Mutating a minibinder against a Clytia thioesterase domain protein

The target is a thioesterase domain-containing protein from Clytia hemisphaerica, possibly shown here as a single domain. Its site is a largely helical surface bordered by strands and loops. The binder has 65 residues and lays its long first helix across this site.

Target sequence: MAASRYLAAAQKAIKQVANHPTLKNYNTTILSPLKVVGATDEGVIKFNWKVEEKHLTPAGRLHGGLTAGIIDLTHGIAVSDCTQTATTLELNINYMRYVPNNELLDIESRVAKQGSRIAFLETTIMDSKGRIIATGKQTAMLVDVSKAYEFSQEVLSGA

Starting binder: GDDDADERARRVFLKILFQLAVELLFQHGGRRATFSFDDADGDEITLDARELERYIRARLPERRR

Predicted structure:
Amino acid sequence: MAASRYLAAAQKAIKQVANHPTLKNYNTTILSPLKVVGATDEGVIKFNWKVEEKHLTPAGRLHGGLTAGIIDLTHGIAVSDCTQTATTLELNINYMRYVPNNELLDIESRVAKQGSRIAFLETTIMDSKGRIIATGKQTAMLVDVSKAYEFSQEVLSGA
Amino acid sequence: GDDDADERARRVFLKILFQLAVELLFQHGGRRATFSFDDADGDEITLDARELERYIRARLPERRR
Repeated sequence: MAASRYLAAAQKAIKQVANHPTLKNYNTTILSPLKVVGATDEGVIKFNWKVEEKHLTPAGRLHGGLTAGIIDLTHGIAVSDCTQTATTLELNINYMRYVPNNELLDIESRVAKQGSRIAFLETTIMDSKGRIIATGKQTAMLVDVSKAYEFSQEVLSGA
Repeated sequence: GDDDADERARRVFLKILFQLAVELLFQHGGRRATFSFDDADGDEITLDARELERYIRARLPERRR
């Protein structure tokens, strides 16, 4: 099957923000190796993520905090519907295998259940051999984007 | 079918676009900032925060249940 033009456009947008000239933060670090691969009929969104030396602990393994960040970021994408953003209430992660440098991770993220105010999200991360290296479950509060992005006249008056 | 796969990919694109644009716009200038991206037809589009919200809202179906 030929690659979707939508996935190509999404990947271009990811790279654009990851390489943003002034936006440099935790999320851009996670975005930099992130590639969107596709989605299933069941609503699972699939990503790849390449481990590099800067992502490792001194022991030479993928930092567990970055695994948490990957899960949180991909859950945010999975639950997005342009009306609400998600705020973490609980993030539970089971770490099952150490991940060395240069590993290419396969990430599968989905909305397990979504209500009007709360979403439950799940992610499985696998290595290149198909072994599960971590799973994550998240409970998120859904916040109305228009409230989160309310632009008061005072904030925008100088424009 | 192929239409279903295309629709899934389109929804993923819009979800990603929304999260990226919102993150960028909130951190770099609010409503006055613009976000430029290539749409799936290859045309570069430049929108401010309100235009982008409307662009995405018009193209996302109702939330799945």

All structures and changes in binding here come from calculation, not experiment. Each variant is built on and compared with the best design so far, called the template. Mutations always refer to the binder.

I16V+F26D+R31Q+L60M is a poorer predicted binder than the starting design. In the binder's first helix, shortening Ile16 keeps target Ala10, Ile14 and Ile77 within reach but loses Val36. Asp26 trades aromatic contact with target Ala148 and Tyr149 for a hydrogen bond to Ser152, and loop residue 31 leaves target Leu156. Reduced nonpolar contact is a plausible cause.

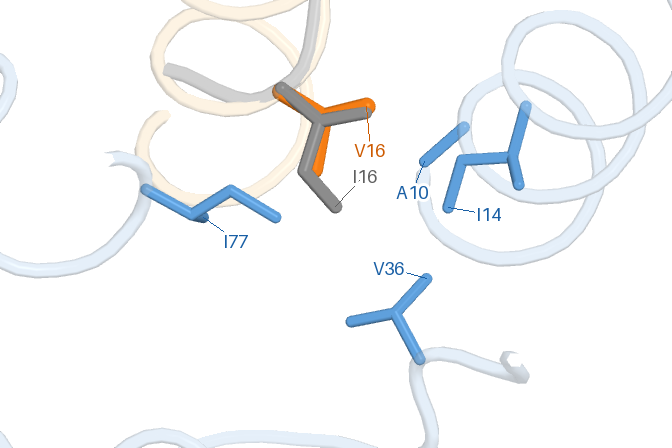
I16V beside target Ala10, Ile14, Val36 and Ile77, with the old side chain gray, the new one orange and target residues blue. In every panel, a dashed line is a polar contact in that particular model; the discussion ignores those that don't recur across predictions.

With R8I+A9L+V12I+F13I, predicted affinity falls sharply. These positions originally meet target Tyr6, Leu7, Ala9, Ala10, Ile45 and the stretch from Ala39 to Asp41. The variant cannot be placed reliably, so its contacts are unknown, although reshaping so much of one helix face may spoil the fit.

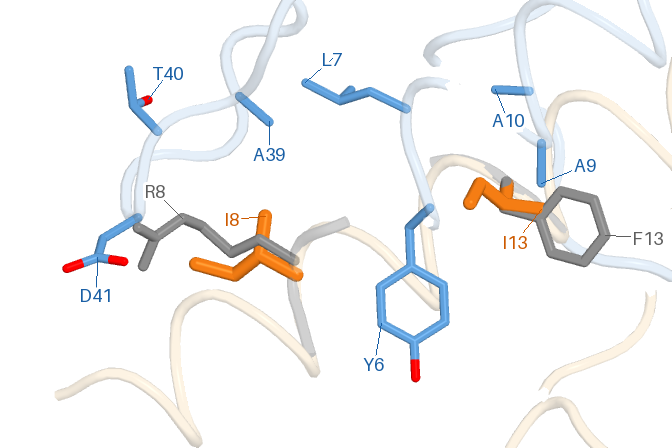
R8I and F13I near target Tyr6, Leu7, Ala10 and Asp41.

Q19Y is favored by the calculation and becomes the template. Gln19, midway along the binder's first helix, lies against target Gly76 and Ile77. Tyrosine keeps both, reaches Leu73 and hydrogen bonds to target Asn27. Glycine has no side chain, which probably leaves room for a flat ring to cover this nonpolar patch.

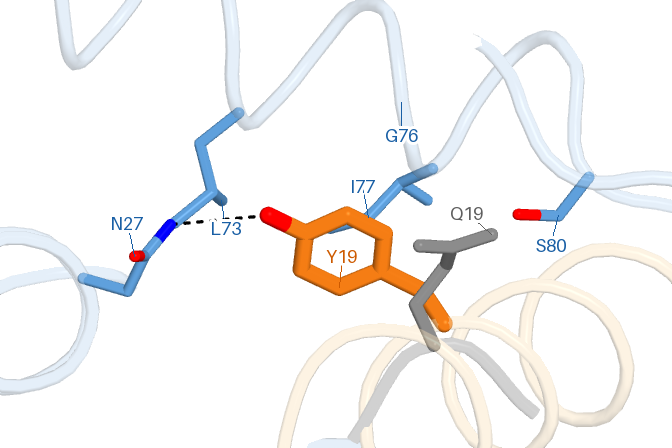
Q19Y with target Asn27, Leu73, Gly76 and Ile77.

R8A leaves predicted affinity about the same, and the template stays. Binder Arg8 forms a salt bridge with target Asp41 and a hydrogen bond to the Ala39 backbone. Alanine gives these up but still touches Ala39 and Thr40. Such polar bonds may add little because water competes for them.

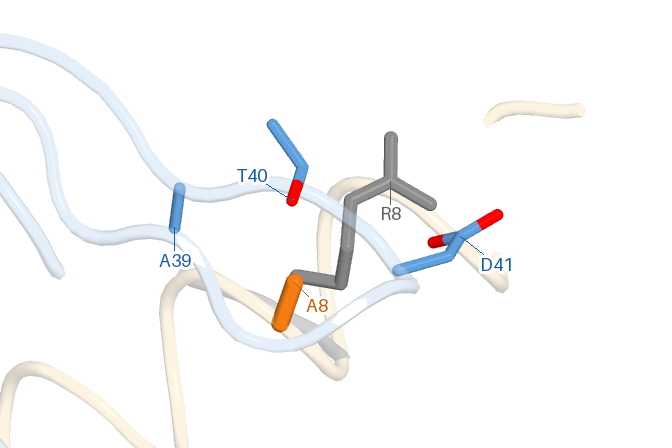
R8A next to target Ala39, Thr40 and Asp41.

F13K+F18Y+F26Y+R57L is a much poorer predicted binder. Lys13 occupies the phenylalanine's place against target Tyr6, Ala9 and Ala10, putting a charge on a nonpolar surface, which is probably costly. Binder Tyr18 also loses target Ser80, Gln84 and Thr85, while Tyr26 and Leu57 keep their predecessors' partners.

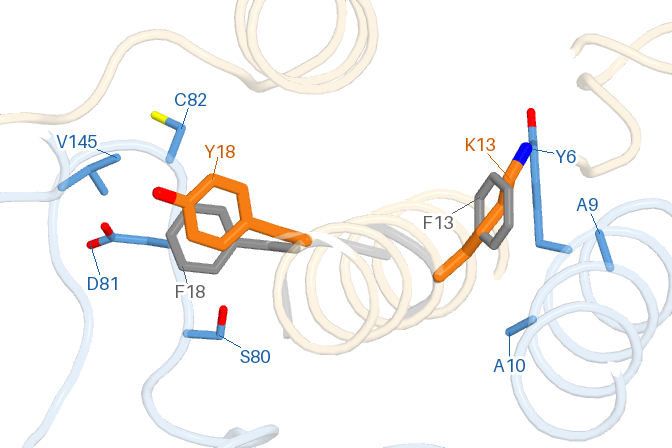
F18Y and F13K with target Tyr6, Ala9, Ala10, Asp81, Cys82 and Val145.

The calculation strongly disfavors F35S. Phe35, on the binder's first strand, rests against target Val17, whereas serine only grazes Gln16. Farther away, binder Tyr19 and Leu25 lose contacts with target Asn27 and His20, respectively. The ring may therefore both cover Val17 and brace the binder's helix.

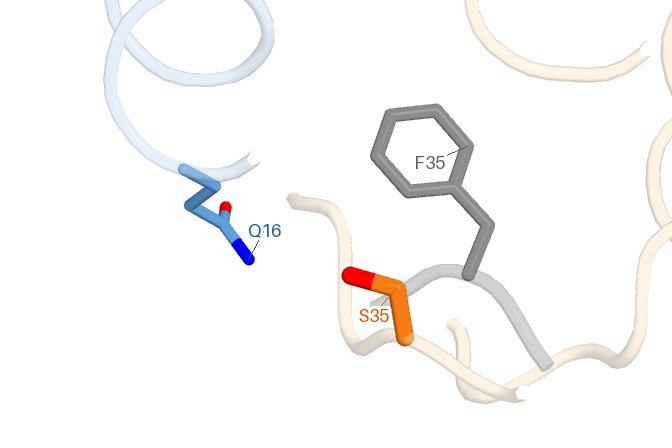
F35S near target Gln16, with the old binder laid onto the new pose.

For A9K+F18Y+H28Q+R65N, predicted affinity falls. Binder Lys9 shifts from target Tyr6 toward Ser4, and Gln28 lacks the histidine's hydrogen bond to target Thr22. Binder Tyr18 gains hydrogen bonds to the target backbone at Asp81 and Gln84 but loses Thr85 and Val145. Position 65 stays off the interface. The new bonds apparently do not repay the combined losses.

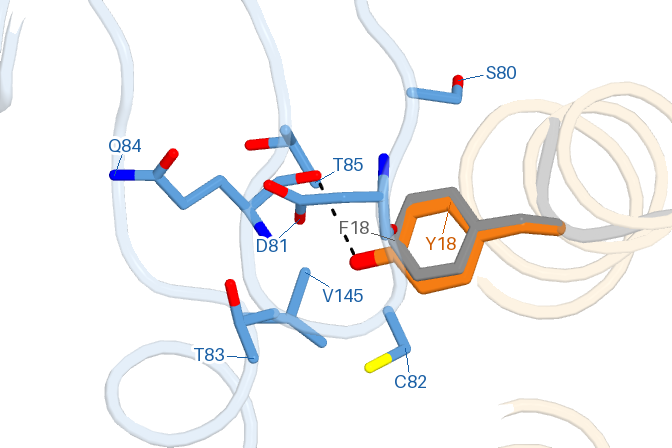
F18Y beside target Ser80 through Thr85 and Val145.

Y19W makes no appreciable difference to predicted affinity, so tyrosine stays. Tryptophan covers the same target Leu73, Gly76 and Ile77 and adds Leu31, while touching Asn27 without a hydrogen bond. This suggests that a broad ring matters more here than the hydroxyl.

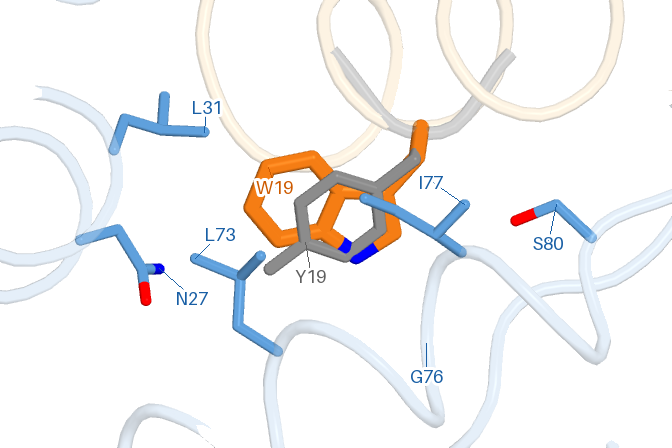
Y19W among target Asn27, Leu31, Leu73, Gly76 and Ile77.

R8L+L20F+E23K+L25F lowers predicted affinity steeply. Phe20 retains the leucine's target partners, Ala13, Ile14, Val17 and Leu31, but its bulk may crowd them. Binder Phe25 moves from target Val17 toward Leu23, and Lys23 bonds to the target's Ala86 backbone. Leu8 loses the salt bridge, though R8A suggests that alone costs little.

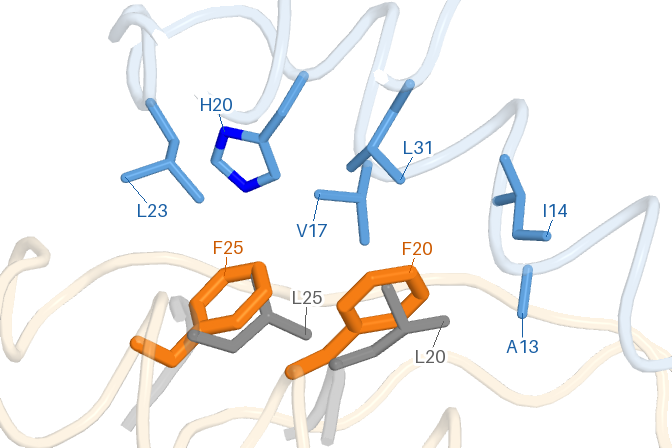
L20F and L25F with target Ala13, Ile14, Val17, His20, Leu23 and Leu31.

D6P+E23Q+L24D+R57K is disfavored by the calculation. Binder Pro6 only brushes target Tyr6 and may disturb the start of its own helix. Asp24 loses the leucine's contact with target Asn27, Gln23 leaves target Thr85, and Lys57 stays on target Cys82. The proline and the new charge are both plausible causes.

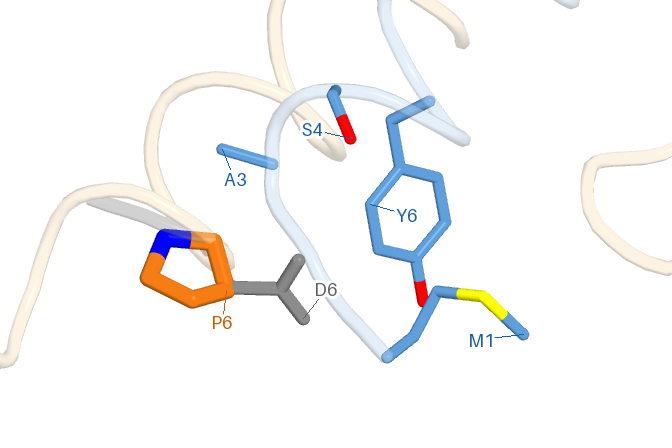
D6P near target Met1, Ala3, Ser4 and Tyr6.

K15R+F18T+Q27A+S36T is a better predicted binder and becomes the template, with Tyr19 retained. Arg15 keeps the lysine's hydrogen bond to the target's Ser80 backbone but not to Ala78. Thr18 touches only Ser80 and Asp81, much less of the target than phenylalanine did. Ala27 gives up a bond to target Ser152, and Thr36 preserves the backbone bond to target Gln16. Binder Leu24 now reaches target Val17, but the contacts do not readily explain the gain or single out a mutation.

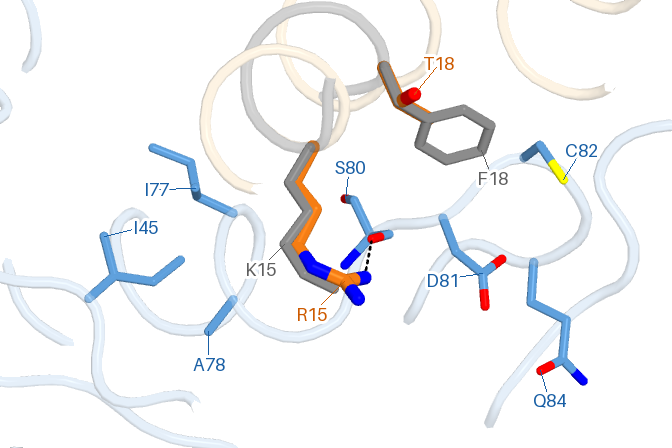
F18T and K15R beside target Ala78, Ser80, Asp81 and Cys82.

Predicted affinity falls with L20V. Binder Leu20 reaches into a nonpolar pocket formed by target Ala13, Ile14, Val17 and Leu31, while valine touches only Val17. The shorter side chain probably leaves the pocket underfilled.

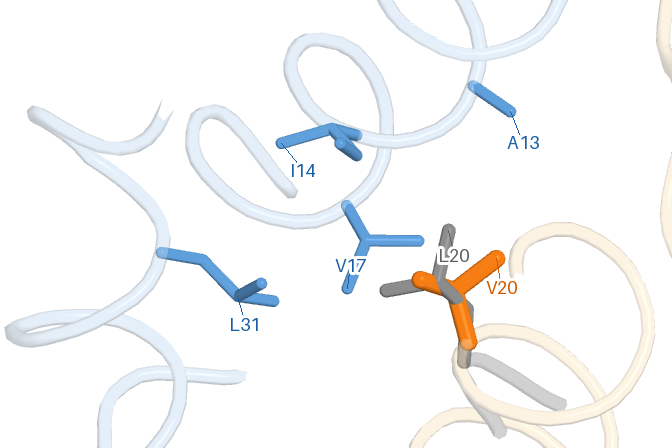
L20V with target Ala13, Ile14, Val17 and Leu31.

D6G+R10Y+E23Q+R50H is strongly disfavored by the calculation. Binder Gly6 has little contact with target Tyr6, and although Tyr10 stays against that ring, binder Phe13 loses it. Gln23 exchanges target Thr85 for a hydrogen bond to Asn27, and position 50 remains clear of the target. Flexible glycine may loosen this end of the helix.

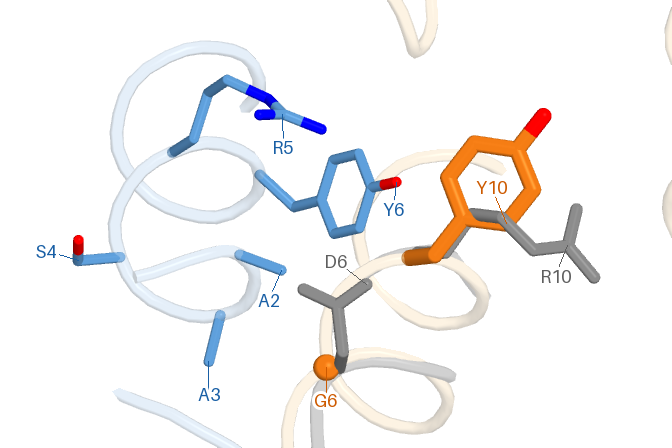
D6G and R10Y near target Ala2 through Tyr6.

H28G gives a poorer predicted binder. His28, near the end of the binder's first helix, hydrogen bonds to target Thr22 and leans on Leu23. Glycine does neither, and binder Leu25 also loses target His20. The histidine probably secures this edge of the interface, though glycine may also weaken the helix.

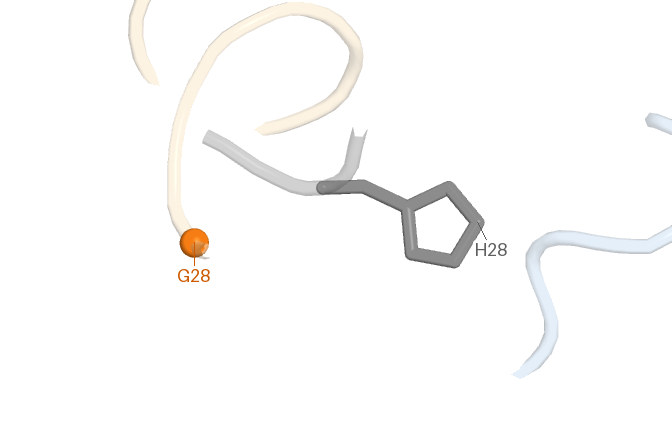
H28G with the old binder laid onto the new pose and no target residue close enough to draw.

T18K+H28W+T36Q+R50F brings a large fall in predicted affinity. Lys18 hydrogen bonds to the target backbone at Asp81, Cys82 and Gln84, Phe50 reaches target Tyr149, and Gln36 keeps its backbone bond. However, Trp28 abandons target Thr22 and Leu23 for His20, and binder Leu25 loses target Val17 and His20. Disruption at this end of the helix may outweigh the additions.

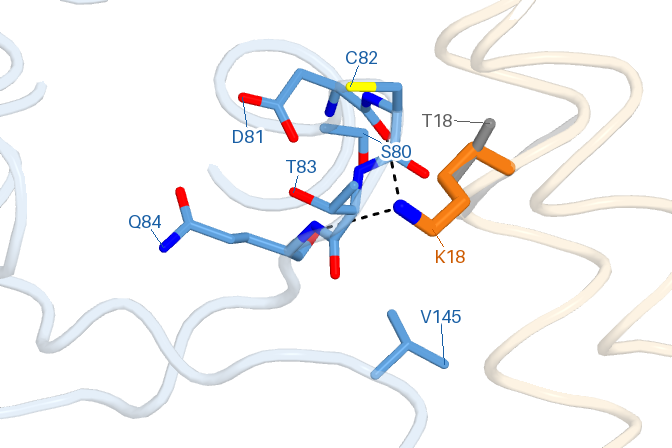
T18K beside target Ser80, Asp81, Cys82 and Gln84.

F13I+I16V+R31K+A40N is a far poorer predicted binder. Ile13 keeps the same target neighbors but lacks a ring to lay against Tyr6. Val16 loses target Val36 and Ile77, and Lys31 lets go of target Tyr149, Gln153 and Leu156. Binder Asn40 adds a hydrogen bond to target Tyr6, which seemingly cannot offset the lost coverage.

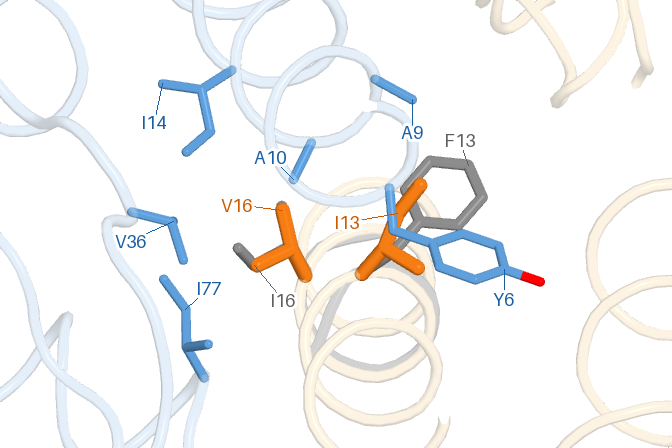
I16V and F13I with target Tyr6, Ala9, Ala10, Ile14, Val36 and Ile77.

With L20Y+V22I+R31K+E53D, predicted affinity drops greatly. The binder shifts, and Tyr20 lies against target Val17 and His20 instead of filling the leucine's pocket, perhaps because it is too large and polar. Ile22 moves from target Val145 to Thr85, Lys31 again disengages, and Asp53 remains marginal to the interface.

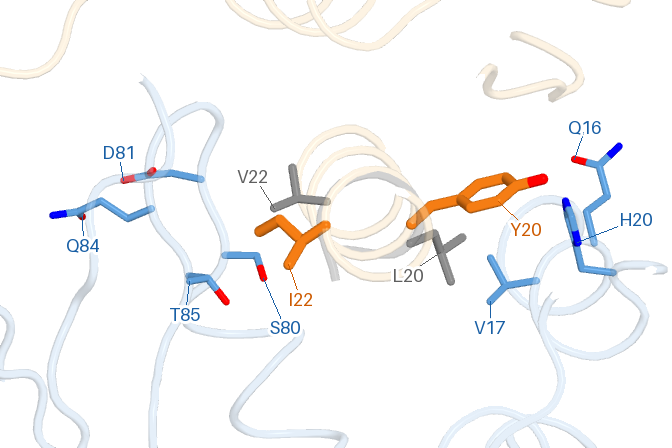
L20Y and V22I near target Val17, His20, Gln84 and Thr85.

The best design overall carries K15R+F18T+Q19Y+Q27A+S36T. It is a much better predicted binder than the starting design, and its interface is modelled with confidence.

Final binder: GDDDADERARRVFLRILTYLAVELLFAHGGRRATFTFDDADGDEITLDARELERYIRARLPERRR

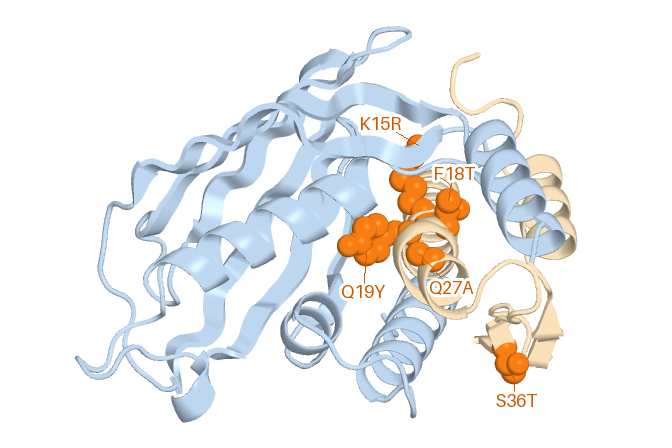
The final complex, with the target pale blue, the binder pale orange and side chains that differ from the start as orange spheres.

The predictions favor a helix that fits the target's nonpolar surface closely. Single mutations give the clearest evidence: binder position 19 wants tyrosine or tryptophan over target Leu73, Gly76 and Ile77, and position 20 prefers leucine to valine in the pocket at Ala13, Ile14, Val17 and Leu31. Binder Phe35 is far preferred to serine near target Val17, and binder His28 to glycine beside target Thr22 and Leu23.

Less directly, the combined variants support keeping binder Phe13 by target Tyr6, Ile16 by target Val36 and Ile77, and Arg31 along the target helix bearing Leu156. Threonine is accommodated at binder position 18, and the Arg8 salt bridge appears dispensable. The calculations argue against shrinking the nonpolar anchors and, more tentatively, against rings at position 20, charges at 13 or 24, and glycine or proline at 6. Extra hydrogen bonds are not expected to make up for a poorer fit.